The starting design was an antibody Fv modelled against HyaE, the hydrogenase-1 operon protein of Escherichia coli, with both chains meeting a surface of helices, strands and loops.

Target: MSNDTPFDALWQRMLARGWTPVSESRLDDWLTQAPDGVVLLSSDPKRTPEVSDNPVMIGELLREFPDYTWQVAIADLEQSEAIGDRFGVFRFPATLVFTGGNYRGVLNGIHPWAELINLMRGLVEPQQERAS

Starting design: VH: QVQLVQSGAEVKKPGASVKVSCKASGYTSIYSVVHWVRQAPGQGLEWMGRIYPESGSTKYAPRLQDRVTMTRDTSTSTVYMELSSLRSEDTAVYYCARQDDEMNEYWGQGTTVTVSS VL: DVVMTQSPLSLPVTLGQPASISCKSSQSLQVTKNLQLLNWFQQRPGQSPRRLIYWASNRASGVPDRFSGSGSGTDFTLKISRVEAEDVGVYYCMQSYQLPYTFGQGTRLEIK

Predicted complex (target, then binder):
């Protein structure tokens, strides 16, 4: 596979982590097989250079929540927009979070580590139904 | 507070084109989506497509894909919808709707486009 | 295209009474159990549409709690617990499961 662009290089690094490519059309099936999972929606490193560090940051984040057997899906630029449309996600990069086969929410953009941990904890720990 | 103001009503002949603008006022996140939806007289709603104002990325309803173009001007916080080769069945009220990444949603006031000979 | 079918198409209701609108899709709109990509919109006379419910059961910001949505898969319901005069208008369901997004035919709610 060609590594002609910064995104191609990012994609190859994510594949090397054993993470699974997903399309919008196959997402439902993947979620059935990955009840505790995250879906990484990509951004172009040319526009958002910080996204190149996202795979390491997500890997470290998931290690902080070892009570779950995390599976990771990745979406290329086109599929990230298609999946984002479904979830009301328009800020990339983004990480969709699922536990017990249910959608928990999204991590948008870049956060300081302590904030990121607290956001993830808020998504994955037992919670009460929220009033609008 | 965010408001969406659309351009004024248009009367067109068959075969012409129309370009409707939708300008956001007030502070808004650049991370949003703008949908275009139309409503023919006495009829329901039809989704036409959407544009991401930040990137300019578009998706169109397949039935309109050959005739619709959506663009934006980030310096004026304005999106545009252009429909070409107009037919009488394109007579409708055209709405823009903006959704931000906090699930807030705003609608323009609608633009009436009348296509008649 | 996903076909969305509403019933009834016309709904006269006495003030203060409940109202219920059904929406059926030609295919499942479920991504997960808690994520059904079905939306409800209200259009008051002479006004732009307004989202009431997203993902089958979540009220949009500013929507009164007398509006509630339920359902899964292909069968969905919008309920108004006590109809008020301001609720007059047309209600549309819309699927956002796949492009193109499609609306139901609309249900006209009127006070009788």
């Amino acid at each position: 596979m060609s590594n002609d662009t910064p995104f191609d290089a990012l994609w190859q690094r994510m594949l090397a982590r054993g993470w699974t490519p997903v399309s919008e059309s196959r997402l439902d099936d993947w979620l059935t097989q990955a009840p505790d999972g995250v879906v990484l929606l990509s951004s172009d490193p040319k526009r958002t250079p910080e996204v190149s560090d996202n795979p390491v940051m997500i890997g470290e984040l998931l290690r902080e929540f070892p009570d779950y057997t995390w599976q990771v899906a990745i979406a290329d630029l086109e599929q990230s927009e298609a999946i984002g449309d479904r979830f009301g996600v328009f800020r990339f990069p983004a990480t969709l979070v699922f536990t017990g086969g249910n959608y928990r929410g999204v991590l948008n953009g870049i956060h300081p580590w302590a904030e990121l941990i607290n956001l993830m904890r808020g998504l994955v720990e037992p919670q009460q139904e929220r009033a609008s | 507070q965010v408001q969406l103001v659309q351009s004024g009503a248009e009367v067109k002949k068959p075969g012409a084109s129309v370009k409707v603008s939708c300008k956001a006022s007030g502070y808004t996140s650049i991370y949003s989506v703008v949908h275009w939806v139309r409503q023919a007289p006495g009829q329901g709603l039809e989704w036409m497509g959407r544009i991401y104002p930040e990137s300019g990325s578009t998706k169109y309803a397949p039935r309109l894909q050959d005739r619709v173009t959506m663009t934006r001007d980030t310096s004026t916080s304005t999106v545009y919808m252009e429909l070409s080769s107009l037919r009488s069945e394109d007579t409708a009220v055209y709405y823009c709707a903006r959704q931000d990444d906090e699930m807030n949603e705003y609608w323009g006031q609608g633009t009436t486009v009348t296509v008649s000979s | 295209d996903v076909v969305m079918t509403q019933s009834p198409l016309s709904l006269p209701v006495t003030l203060g009474q409940p109202a219920s609108i059904s929406c059926k899709s030609s295919q499942s709109l479920q991504v997960t159990k808690n994520l059904q990509l079905l939306n409800w919109f209200q259009q008051r006379p002479g006004q732009s549409p307004r989202r009431l419910i997203y993902w089958a059961s979540n009220r949009a910001s500013g929507v009164p709690d007398r509006f509630s949505g339920s359902g899964s898969g292909t069968d969905f319901t919008l309920k108004i617990s006590r109809v008020e005069a301001e609720d007059v208008g047309v209600y549309y369901c819309m699927q956002s499961y796949q492009l193109p997004y499609t609306f139901g035919q609309g249900t006209r709610l009127e006070i009788k």

All structures and outcomes here were computed, and none was checked by experiment. Binder residues carry H: for the heavy chain or L: for the light, target residues have no prefix, and numbering is sequential along each chain.

The heavy chain gathered H:V33, H:Y52 and H:Q99 around F90, while H:R50 formed salt bridges with E81 and D85. In the light chain, L:L35 and L:W55 lay against F87 and Y103, and L:L37 and L:Y97 against R86. Each variant was compared with the parent sequence, the best design up to that point.

The first variant was L:W55Y/L:R59N. In CDR-L2, the tryptophan had spanned F87 and Y103, while the arginine had no lasting contact. The pair was predicted to weaken binding and was dropped. Tyrosine reached Y103 alone, and L:N34 lost its hydrogen bond to the Y103 backbone. A single ring probably covered this aromatic patch less well than an indole.

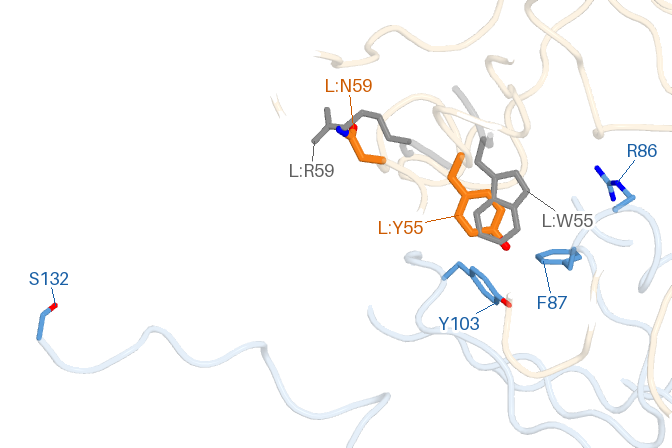
L:W55Y/L:R59N with F87 and Y103, showing old side chains in gray, new ones in orange and target residues in blue. The close-ups each come from a single predicted structure, whose polar contacts are dashed; the text counts only contacts that most of the models share.

H:E54W/L:W55M replaced a CDR-H2 glutamate paired with R47, along with the same tryptophan over F87 and Y103. This variant was expected to reduce affinity, so the parent sequence stood. H:W54 rested on R47 and hydrogen-bonded to the F90 backbone, but L:M55 only grazed the two aromatics. Lost coverage was again a plausible cause, though the missing salt bridge may have contributed.

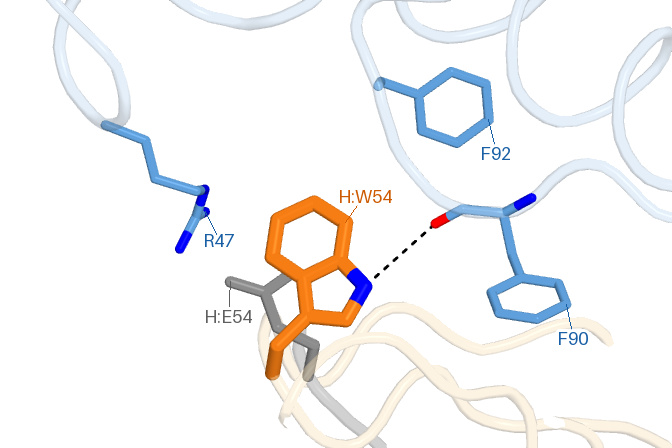
H:E54W with target residues R47, F90 and F92.

L:A60Q changed a CDR-L2 residue that made no steady contact with HyaE. It was predicted to strengthen binding slightly and was carried forward. The glutamine also stayed off the target, leaving the gain unexplained by contacts.

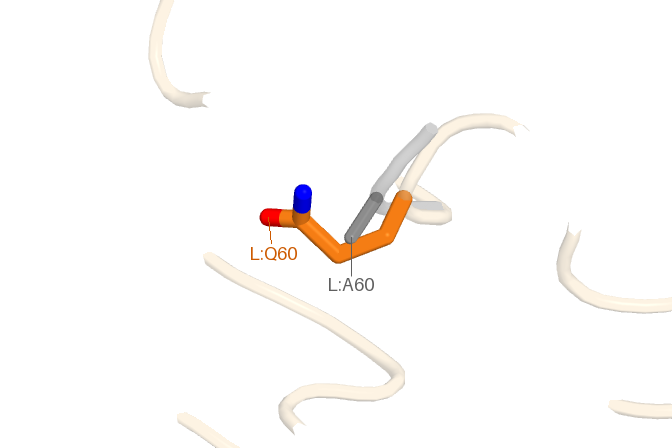
L:A60Q, with no target residue near enough to draw.

H:D101E/H:E105M altered CDR-H3, where the aspartate had brushed G88 and F90 and the glutamate had no target partner. Together the swaps were expected to enhance affinity, and both entered the parent sequence. H:E101 packed against F90 and R91 and formed a salt bridge with the latter, while H:M105 remained out of contact. The extra methylene probably brought the carboxylate within reach of R91, but neither swap was tested alone.

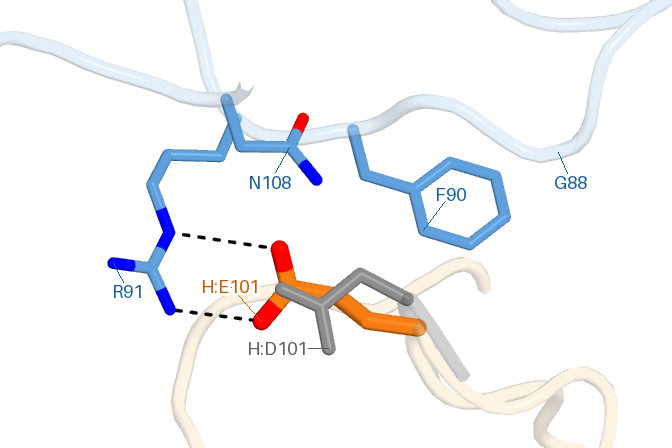
H:D101E beside G88, F90 and R91.

In H:P53I/H:E54D/L:Y97L, the proline had been out of contact, the glutamate had paired with R47, and the CDR-L3 tyrosine had engaged D28 and R86. Predicted affinity was essentially unchanged, and the swaps were not kept. H:D54 retained the salt bridge. L:L97 lost the hydrogen bond to D28 but still packed against R86 and bonded to it through its own backbone. The tyrosine hydroxyl may have been dispensable, or its loss offset by new contacts elsewhere.

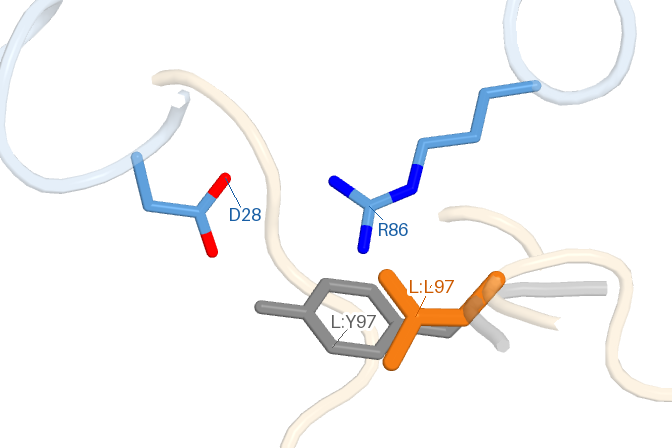
L:Y97L with D28 and R86.

H:E54D/L:N34Y/L:Q98R changed the partner of R47, a CDR-L1 asparagine that touched N102 and bonded to the Y103 backbone, and a glutamine without steady contacts. Weaker binding was predicted, and the variant was set aside. The R47 salt bridge and the Y103 bond disappeared, and L:R98 sat close to R86. Both the lost polar contacts and repulsion between the arginines could have played a part.

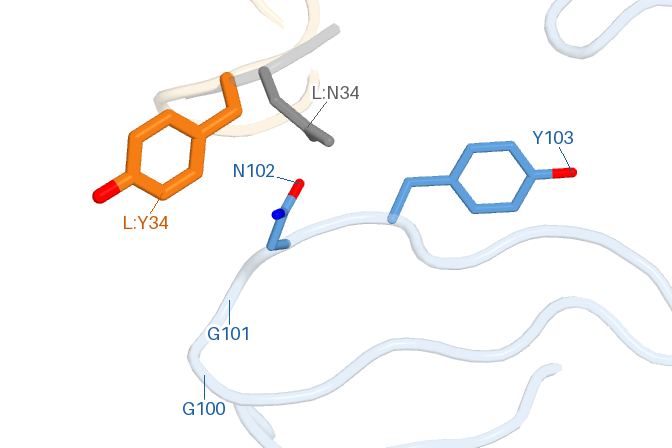
L:N34Y near G101, N102 and Y103.

H:Y52K replaced the CDR-H2 tyrosine that lay against E81 and F90 and hydrogen-bonded to D85. This single swap was predicted to strengthen binding and was adopted. Lysine preserved the packing, formed salt bridges with both acids and bonded to the E81 backbone, while H:E101 gained bonds to the backbones of F90 and R91. Its charge suited the acidic patch, though a slimmer, more flexible side chain may also simply have fitted better than the ring.

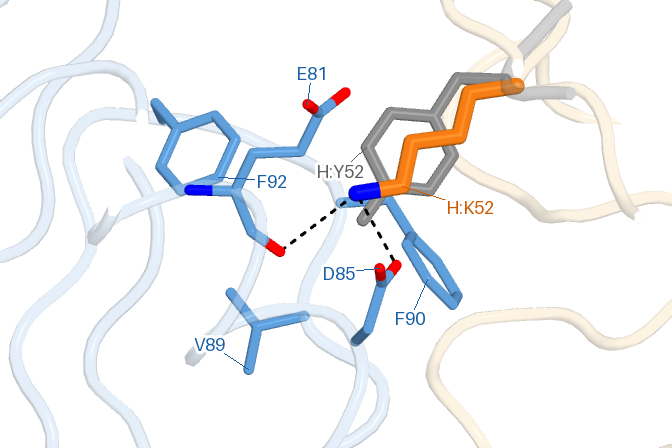
H:Y52K with E81, D85 and F90.

L:N58T exchanged a CDR-L2 asparagine that had no stable target contact. It was expected to reduce affinity slightly and was discarded. Threonine made no contact either, but H:K52 lost its bond to the E81 backbone and H:E101 its hold on F90. Any effect was presumably indirect.

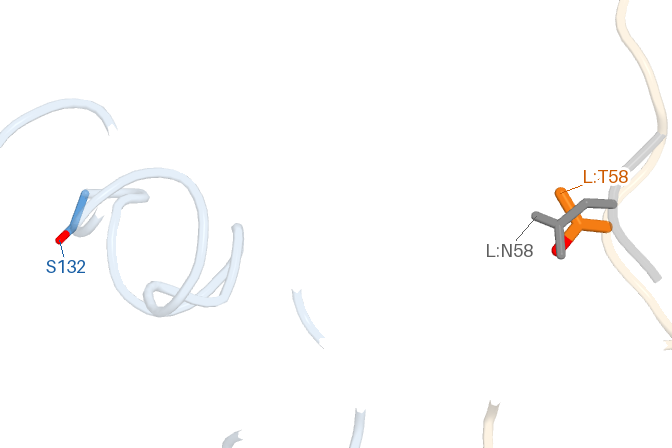
L:N58T and target residue S132.

Next came H:E101D/H:N104G/L:V31I. The glutamate had touched F90 and bonded to the backbones of F90 and R91, the asparagine had no partner, and the valine had leaned on R86. Predicted binding hardly moved, and the parent sequence was retained. L:I31 still met R86, whereas H:D101 only skimmed G88 and F90. Either the longer acid mattered less than its contacts suggested, or the accompanying swaps compensated.

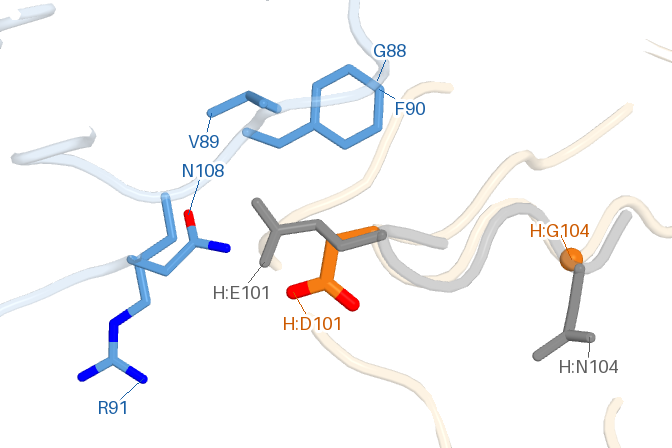
H:E101D/H:N104G with G88, F90 and R91.

H:S55W enlarged a CDR-H2 serine that had scarcely reached R47. No appreciable change in affinity was expected, and the swap was left out. The indole lay against R47, but the salt bridge from H:E54 was among the contacts lost, suggesting that one interaction had been traded for another.

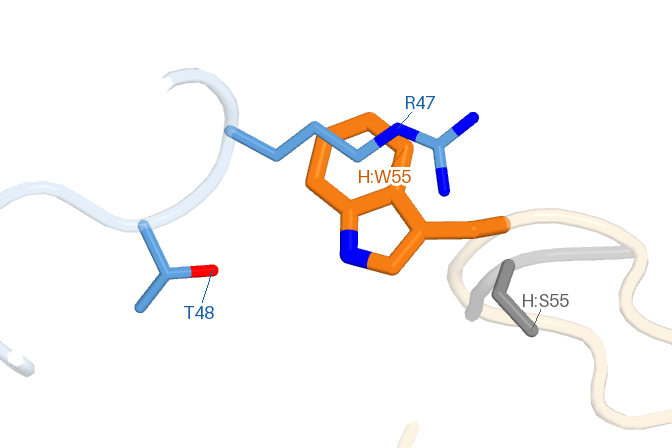
H:S55W beside R47 and T48.

H:S32A/H:K52L/L:S96T removed the lysine engaging E81, D85 and F90, together with serines in marginal contact with F90 and R86, respectively. The variant was predicted to bind about as well as the parent sequence and was not adopted. Alanine and threonine remained marginal. Leucine kept the packing against E81 and F90 without any salt bridge, which suggested that fit counted for more than charge at H:52.

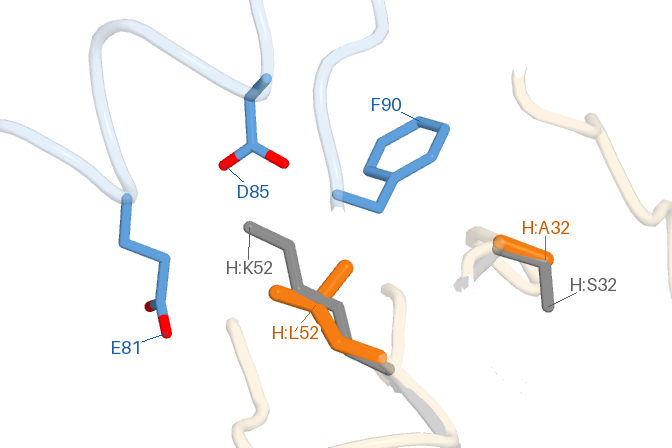
H:K52L/H:S32A with E81, D85 and F90.

H:E54D, now on its own, shortened the acid paired with R47. Expected affinity stayed about level, and glutamate was retained. The aspartate made only glancing contact with R47 and F90, so this salt bridge probably contributed little.

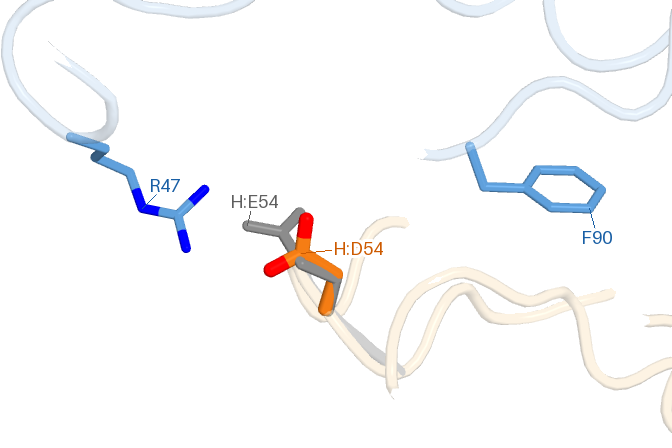
H:E54D with R47 and F90.

H:K52L/L:N34D/L:S96T revisited the lysine at E81, D85 and F90 and the serine near R86, this time with the asparagine that met N102 and the Y103 backbone. The combination was expected to enhance affinity slightly and became the parent sequence. Leucine again packed against E81 and F90, threonine hardly reached R86, and L:D34 hydrogen-bonded to N102 in place of Y103. That bond may have helped, although the earlier leucine variant also differed at H:32.

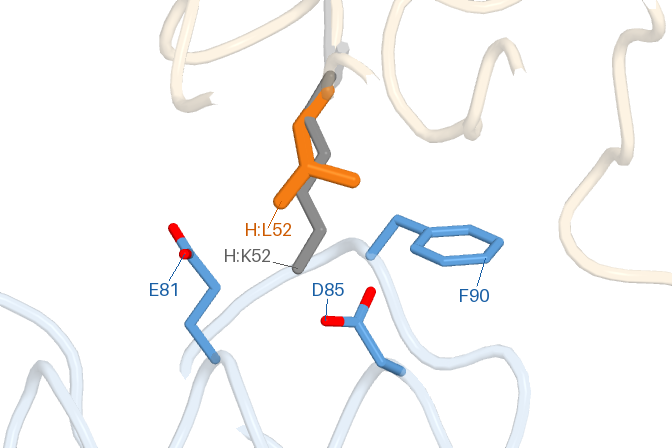
H:K52L beside E81, D85 and F90.

L:D34N restored asparagine where aspartate had touched and bonded to N102. Binding was predicted to be much the same, so aspartate stayed. Asparagine still lay against N102 and recovered the Y103 backbone bond. The two hydrogen bonds appeared roughly interchangeable, and the preceding small gain could not be assigned to aspartate alone.

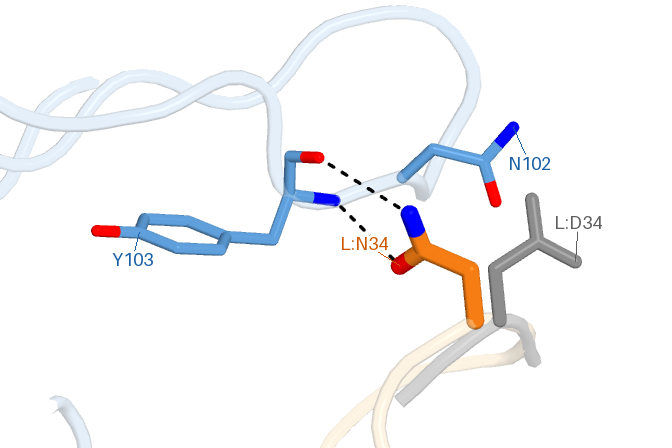
L:D34N with N102 and Y103.

The best design overall carried H:Y52L/H:D101E/H:E105M and L:N34D/L:A60Q/L:S96T. It was predicted to bind far more strongly than the starting design, and its interface was modelled with confidence.

Final design: VH: QVQLVQSGAEVKKPGASVKVSCKASGYTSIYSVVHWVRQAPGQGLEWMGRILPESGSTKYAPRLQDRVTMTRDTSTSTVYMELSSLRSEDTAVYYCARQDEEMNMYWGQGTTVTVSS VL: DVVMTQSPLSLPVTLGQPASISCKSSQSLQVTKDLQLLNWFQQRPGQSPRRLIYWASNRQSGVPDRFSGSGSGTDFTLKISRVEAEDVGVYYCMQTYQLPYTFGQGTRLEIK

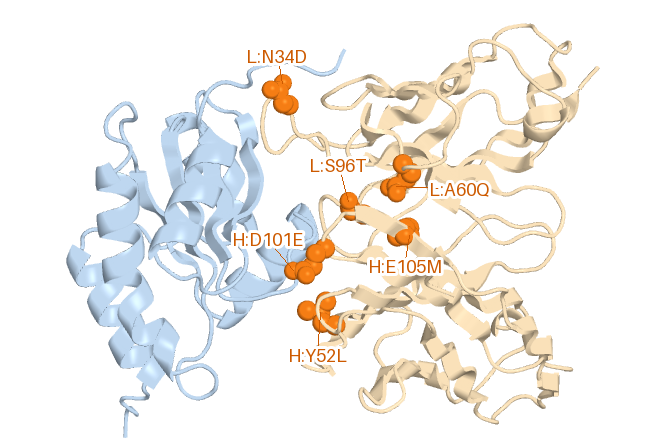
The final complex, with HyaE in pale blue, the binder in pale orange and side chains that differ from the start as orange spheres.

The predictions favored a binder that covered two aromatic sites on HyaE and met the charges around them. At F90, the packing came from H:Y31, H:V33 and H:52, where lysine or, alongside other swaps, leucine served better than tyrosine. Nearby, H:R50 paired with E81 and D85, and H:S57 hydrogen-bonded to E81. Glutamate at H:101 reached R91, though its separate benefit remained uncertain. At F87 and Y103, the preferred cover was L:L35 with the broad ring of L:W55, flanked by a small hydrogen-bonding residue, asparagine or aspartate, at L:34. R86 was met by L:L37 and by tyrosine or leucine at L:97.

The changes to avoid, each seen only in combination with others, were a smaller side chain at L:55, a bulky ring at L:34 and a positive charge at L:98 beside R86. Reworking the contacts around R47 brought no predicted gain.